Designing a minibinder for a bacterial DUF4160 domain-containing protein

Our target is a bacterial DUF4160 domain-containing protein, with this sequence: MPFELKIPPPWRSQGWKVKVRDRERVEPPHVTILHKTTAWRLELRGGEFLDREPDPGRVPHQVIDWVRQNIEVFRSNWDRMYPENPLASRRPDCEDDESQEK

We start from this minibinder: SNEEEKEIREFAEEKKEDALEDEEVKKNPKEYIKALEDVIKDLDVDEEEEDEGLSEEEKKKKGYKKAAKEAIEYVKANS

This is the structural model for those sequences.
């Protein structure tokens, strides 16, 4: 089941949706911003757009801000939905943590 | 093209669910219809043209256009 946090008015009645999808490729962790038939991916570690196309500039800054303000909700749901690829995995950010293994 | 059909079906089911269950949509049905009409306008494809003359992208647009029109009817019927 995909997770959706319903974006507030006026964006919701204009067709904006934000979801953690359950059928995506799992890398990197991301949330999907949807409008009409267009989808943008915003990665959950840094809160930045993954793709240049479609142009992130087409997303209203208020929608982007709302997603970022609620990013912990999306992060928690990503970890629940993708337990084999959780955000708490430190592989991308912790190249030299090998010293913790004995 | 099973994946494209599935994507279009999911779009159609989402819009039907919005029309039936989303309180913001139910309070503002005309605004939601307008948003769906914008989808139709943005999907610039000739619906009367045979699929044989259409690219895969154009076939996808045609399917989305049909789904958006059906969603408008759900909103009207439940408003």

Every structure and every statement about binding that follows comes from computation, with nothing measured at the bench.

1. Upon D22N/Y32F, the complex is predicted to form less readily than with the starting design. Originally, the binder's loop residue Asp22 makes a salt bridge to target Arg12, and Tyr32 in its third helix rests against target Ser13 and Gly15. The variant gives up a charge and a hydroxyl together and has no reliable placement, so we cannot say which loss matters. We keep the starting design.

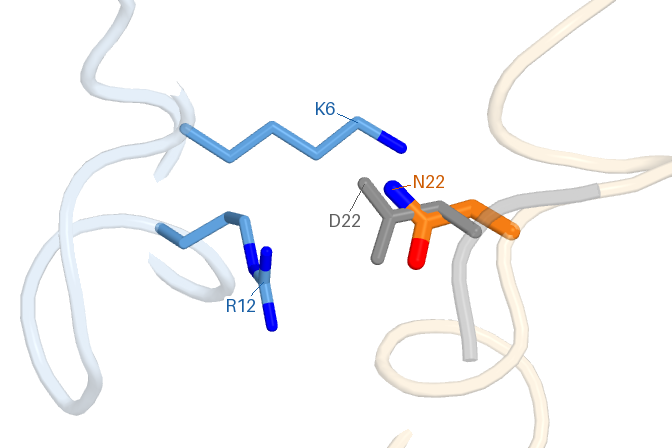
D22N near target Lys6 and Arg12, with the variant laid onto the earlier pose; in the close-ups, old side chains are gray, new ones orange and target residues blue. Dashes in these pictures mark polar contacts in a single prediction; the text follows the consensus of the predictions, so the two can differ.

2. Under K6E, predicted binding is essentially unaffected. Lys6, in the binder's first helix, lies against target Arg23, positive beside positive. Reversing the charge sounds attractive, but the glutamate only grazes that arginine and makes no salt bridge. We leave this replacement behind.

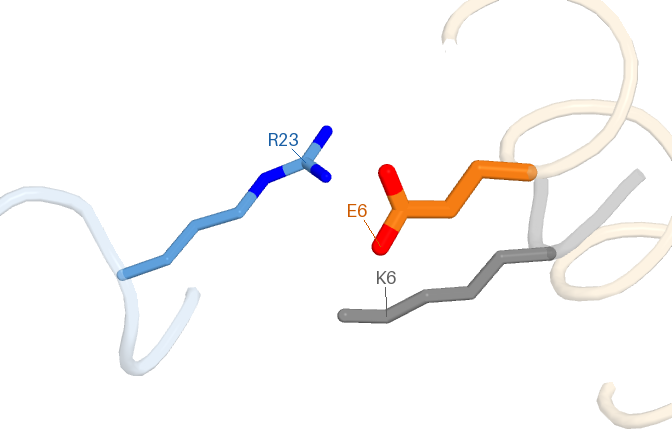
K6E beside target Arg23.

3. It seems that F11E, placed in the best design so far, is unfavorable to predicted binding. Phe11, also in the binder's first helix, only brushes target Lys36 and Thr37, yet with glutamate here the complex cannot be modelled with confidence. Even with a lysine nearby, a charge appears to be a poor substitute for the ring. Phe11 stays.

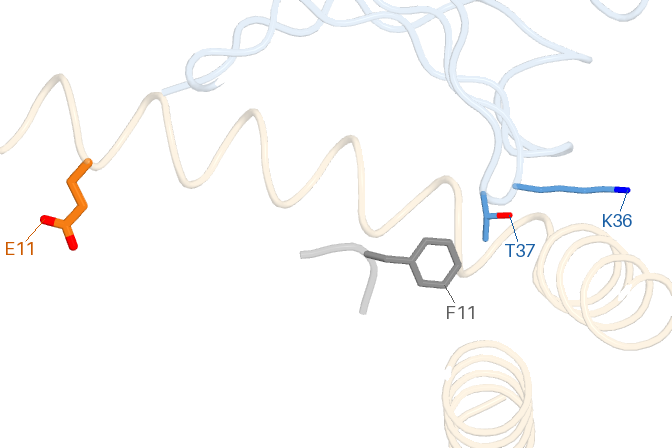
F11E near target Lys36 and Thr37, with the variant laid onto the earlier pose.

4. Upon L43F, the modelled complex forms about as readily as before. The binder's loop residue Leu43 has no lasting contact with the target. The larger phenylalanine reaches target Thr37, while binder Asp38 picks up a salt bridge to target Lys36. These extra contacts bring no clear gain, and we stay with the starting design.

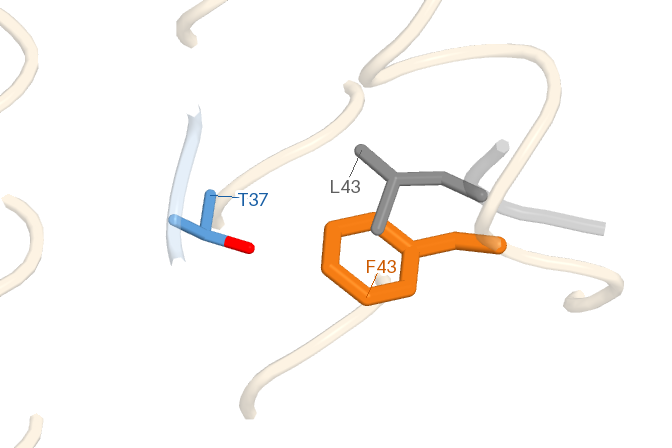
L43F beside target Thr37.

5. Under K6Y/F11E, binding is predicted to be worse. The binder trades the lysine beside target Arg23 and the ring near target Lys36 and Thr37, and its position becomes uncertain. F11E is unfavorable by itself and could account for this, so all we learn about the tyrosine is that it offers no rescue. Neither replacement is kept.

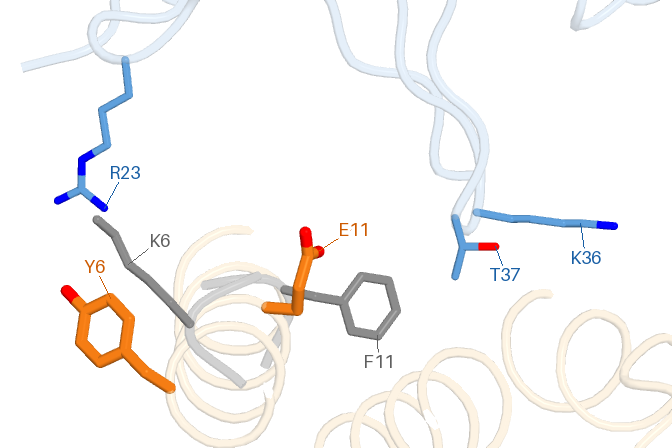
K6Y/F11E near target Arg23, Lys36 and Thr37, with the variant laid onto the earlier pose.

6. E14D seems highly favorable to predicted binding. Glu14, in the binder's first helix, lies against target Lys17 and pairs with target Lys19. Aspartate, one carbon shorter, forms salt bridges to both of these strand lysines, despite coming near target Glu4. The whole binder shifts: its Lys6 leaves target Arg23 for target Glu24, its Glu7 pairs with target Arg21, its Arg9 approaches target Arg23, and its Glu31 loses a hydrogen bond to target Ser13. The shorter acid probably allows a better overall match of charges. This becomes the best design so far.

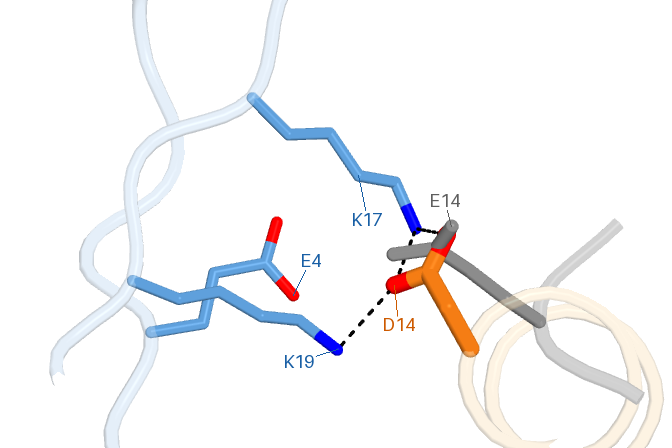
E14D among target Glu4, Lys17 and Lys19.

7. Upon E10T, the complex is expected to form far less readily. In the shifted pose, binder Glu10 lies along target Arg21, though also near the like charge of target Asp22. With threonine, no dependable arrangement emerges. This arginine-rich loop of the target may call for an acid, and a side chain branched close to the backbone also suits a helix less well. We discard the variant.

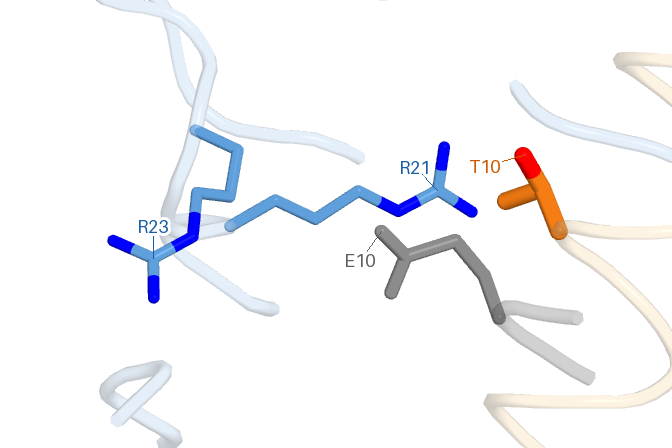
E10T near target Arg21 and Arg23.

8. Under D42Q, modelled binding is much worse. Asp42, in the binder's third helix, makes a salt bridge to target Lys36, which the neutral glutamine scarcely reaches. Binder Lys6 also loses its pairing with target Glu24. New contacts from binder Phe11 to target Lys36 and from binder Glu24 to target Pro9 do not compensate. The charge pair at Lys36 looks like an anchor, so we retain Asp42.

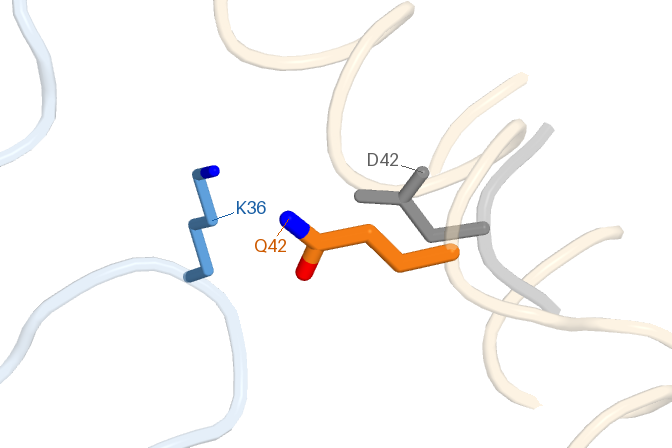
D42Q beside target Lys36.

9. It seems that E7Q/D14Y is strongly unfavorable to predicted binding. The binder loses the acid that pairs with target Arg21 and the one that pairs with target Lys17 and Lys19, and it no longer settles in a definite position. Lost charge or the bulk of tyrosine could be responsible, but we cannot separate the replacements. Both are dropped.

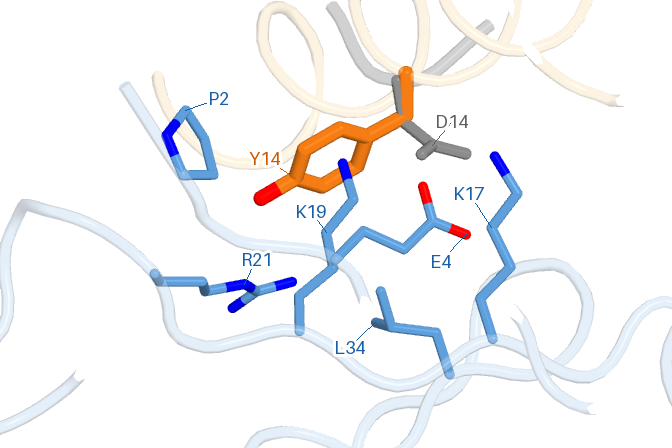
D14Y near target Glu4, Lys17, Lys19 and Arg21, with the variant laid onto the earlier pose.

10. Upon R9K, the predicted complex forms much less readily. Arg9, in the binder's first helix, sits near the like charge of target Arg23, whereas lysine makes no consistent contact. The binder moves, separating its Lys6 from target Glu24 and its Glu10 from target Arg21. The contacts do not explain why so conservative a replacement should move it. We keep the arginine.

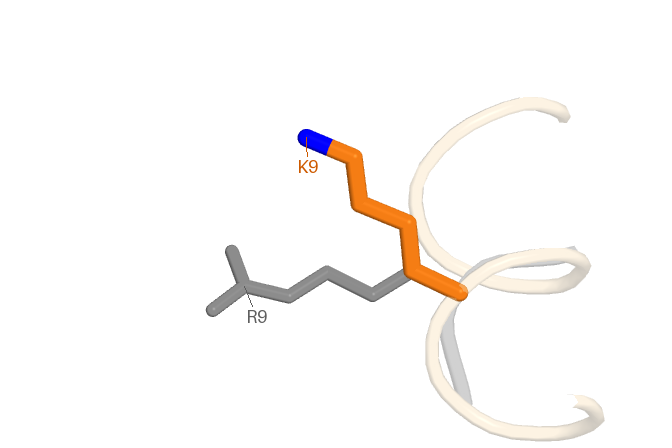
R9K, with the old binder laid onto the new pose and no target residue close enough to draw.

11. Under D14P, binding is computed to be far worse. The binder's salt bridges from this position to target Lys17 and Lys19 need an acid, and the variant finds no convincing fit. Proline also lacks the backbone NH that a helix relies on, so it may distort the first helix as well. Asp14 remains.

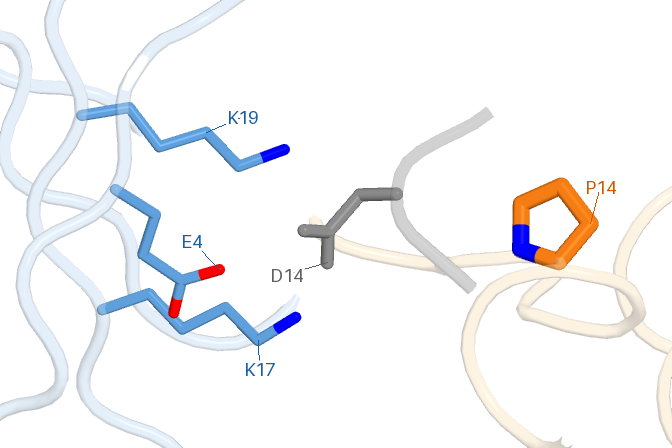
D14P near target Glu4, Lys17 and Lys19, with the variant laid onto the earlier pose.

12. F11M, placed in the best design so far, seems very unfavorable to predicted binding. Binder Phe11 now rests on target Thr37. Methionine keeps the position nonpolar, yet the docking becomes unreliable. Together with the glutamate result, this suggests that the rigid, flat ring matters, whether against the target or within the binder's own fold. We hold on to Phe11.

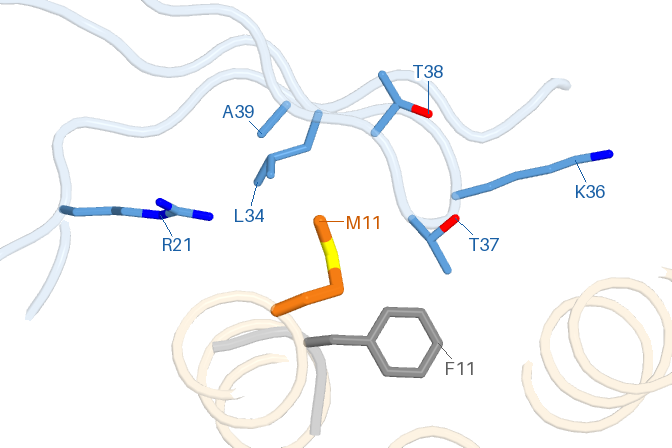
F11M among target residues including Arg21, Leu34, Lys36 and Thr37.

13. Upon E10D/E21S, the complex is predicted to form more readily. Both positions lie in the binder's first helix. Where Glu10 merely lay along target Arg21, Asp10 forms salt bridges to target Arg21 and Arg23 and avoids target Asp22. Ser21 just brushes target Met1, where Glu21 had no regular contact. Binder Asp14 leaves target Lys17, gaining a salt bridge to Arg21, a backbone hydrogen bond with Lys19 and contact with Leu34, while binder Glu7 lets go of Arg21. The contacts point toward Asp10, but neither replacement is tested alone. We carry both forward as the best design so far.

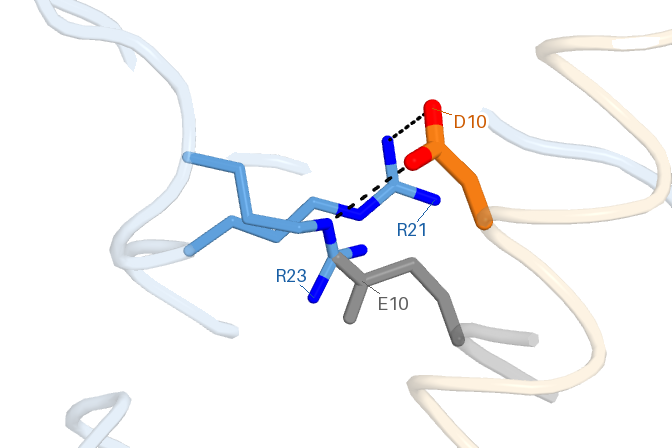
E10D beside target Arg21 and Arg23.

14. Under F11L, expected binding is much worse. The binder's ring again starts out against target Thr37, and the leucine variant cannot be placed reliably. Leucine is hydrophobic and comfortable in a helix, so those properties appear insufficient. Glutamate, methionine and leucine all lack the broad aromatic face, and we keep phenylalanine.

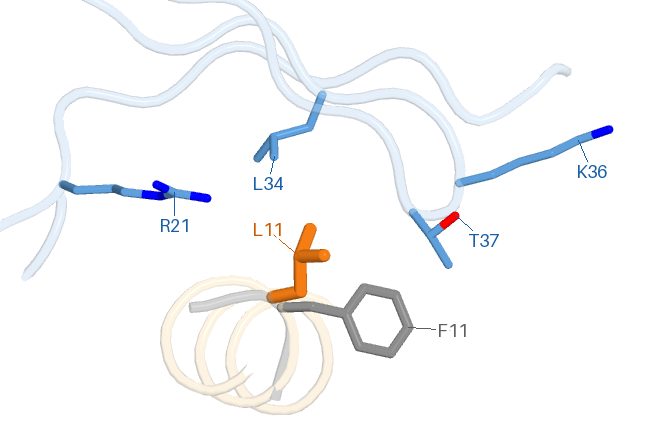
F11L among target Arg21, Leu34, Lys36 and Thr37.

15. It seems that E17M is inconsequential for predicted binding. Glu17, in the binder's first helix, touches target Pro2 and pairs with target Lys19 and Arg23, but also sits near target Asp22. Methionine keeps only the proline contact. Perhaps losing attraction and repulsion together roughly cancels out. With no clear gain, Glu17 stays.

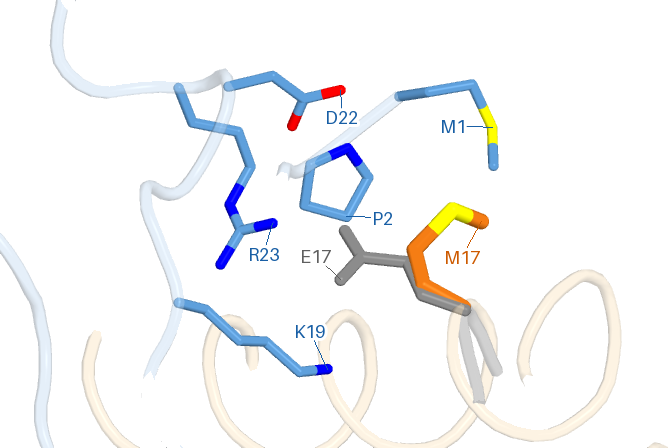
E17M among target Met1, Pro2, Lys19, Asp22 and Arg23.

16. Upon E17D/V39Y, the modelled complex forms far less readily. Binder Asp17 still reaches target Pro2 and Arg23, but no longer Lys19. In the binder's third helix, Val39 sits against target Lys36, whereas tyrosine meets target Thr37 instead. Since methionine at 17 does without the Lys19 salt bridge, that loss is an unlikely explanation by itself. The bulky tyrosine is a suspect, though it is not isolated here. We take neither replacement.

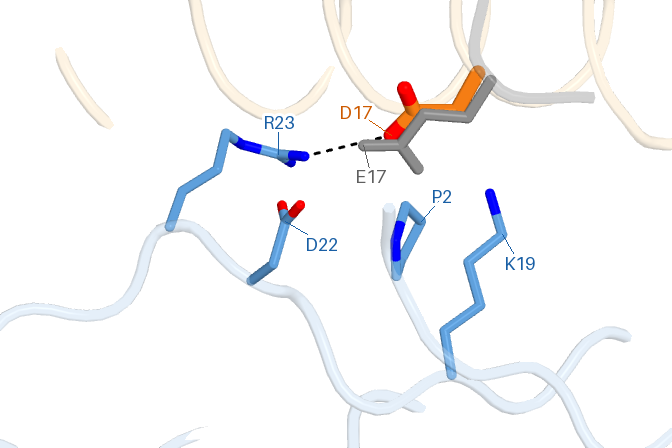
E17D among target Pro2, Lys19, Asp22 and Arg23.

17. Under V39T, binding is predicted to be about the same. Threonine makes only glancing contact with target Lys36 and Thr37, where valine lay against Lys36, and binder Leu43 now meets Thr37. The two side chains are similar in size and shape, which may matter more here than polarity. We stay with valine.

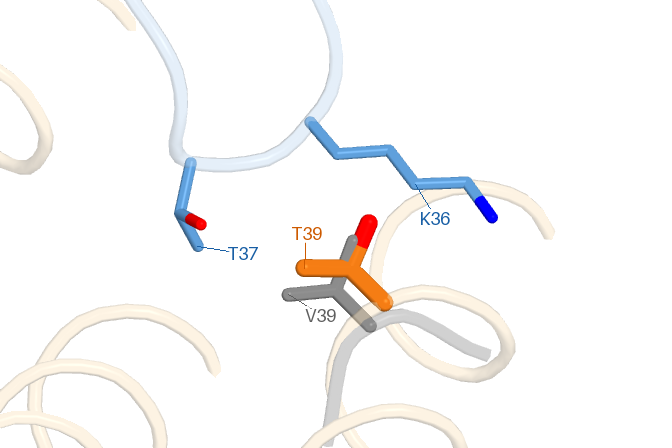
V39T beside target Lys36 and Thr37.

18. D22N, placed in the best design so far, seems strongly unfavorable to predicted binding. The binder's loop aspartate now pairs with target Lys6 and Lys17, despite the nearby target Glu4. Asparagine has almost the same shape without the charge, and it leaves the binder's placement unresolved. This time the replacement stands alone, so we can infer that the charge matters. Asp22 is retained.

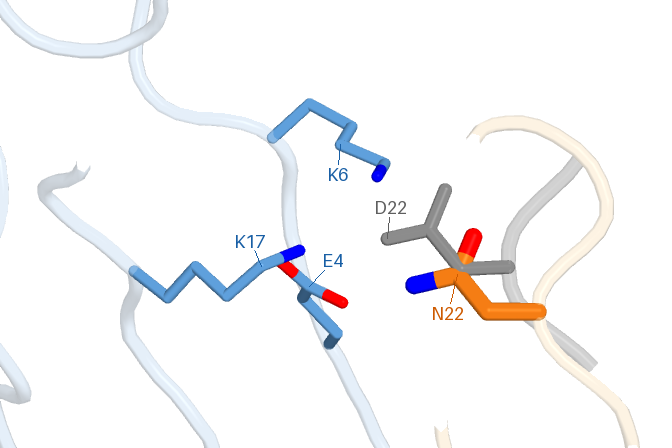
D22N near target Glu4, Lys6 and Lys17, with the variant laid onto the earlier pose.

19. Upon A35L, the complex is predicted to form more readily. In the current pose, Ala35 in the binder's third helix has no persistent contact with the target, while leucine reaches target Gly15. Glycine has no side chain, so a larger nonpolar residue can plausibly fill the space against its backbone. We keep this replacement.

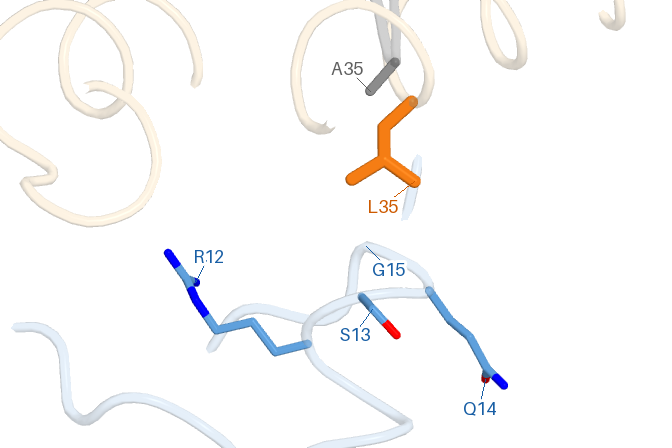
A35L near target Arg12, Ser13, Gln14 and Gly15.

The best design overall combines E10D/E14D/E21S/A35L. It has a confidently modelled interface and is predicted to bind far better than the starting design.

Here is its sequence: SNEEEKEIRDFAEDKKEDALSDEEVKKNPKEYIKLLEDVIKDLDVDEEEEDEGLSEEEKKKKGYKKAAKEAIEYVKANS

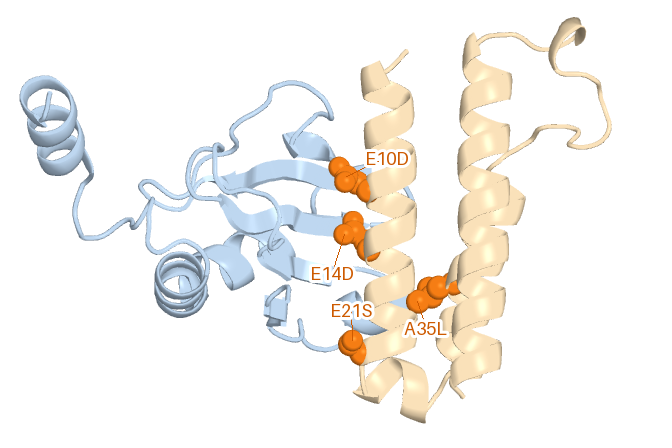
The whole final complex, with the target in pale blue, the binder in pale orange and the side chains that differ from the start as orange spheres.

So what does this target want? The predictions favor an acidic face along the binder's first helix and the following loop, set against the target's lysines and arginines. Binder Asp10 and Asp14 engage target Arg21 and Arg23, and the shorter acid is clearly preferred to glutamate at 14, and possibly at 10. Binder Asp18 pairs with target Lys17 and Lys19, and binder Asp22 with target Lys6 and Lys17. Farther out, binder Glu24 meets target Arg12, and binder Asp42 holds target Lys36.

Alongside those charges, the predictions favor phenylalanine at binder position 11, against target Lys36 and Thr37, and leucine at 35, against target Gly15. A compact valine or threonine serves at 39, and binder Tyr64 adds contact with target Thr37. Binder position 17 is more forgiving, accepting methionine as well as glutamate.

The predictions argue against removing the acid at binder positions 10, 14, 22 or 42, and against trading the ring at 11 for a nonaromatic side chain. Even swapping Arg9 for lysine is disfavored, for reasons that remain unclear. A bulky residue at 39 deserves caution too, although that evidence comes only from a paired replacement.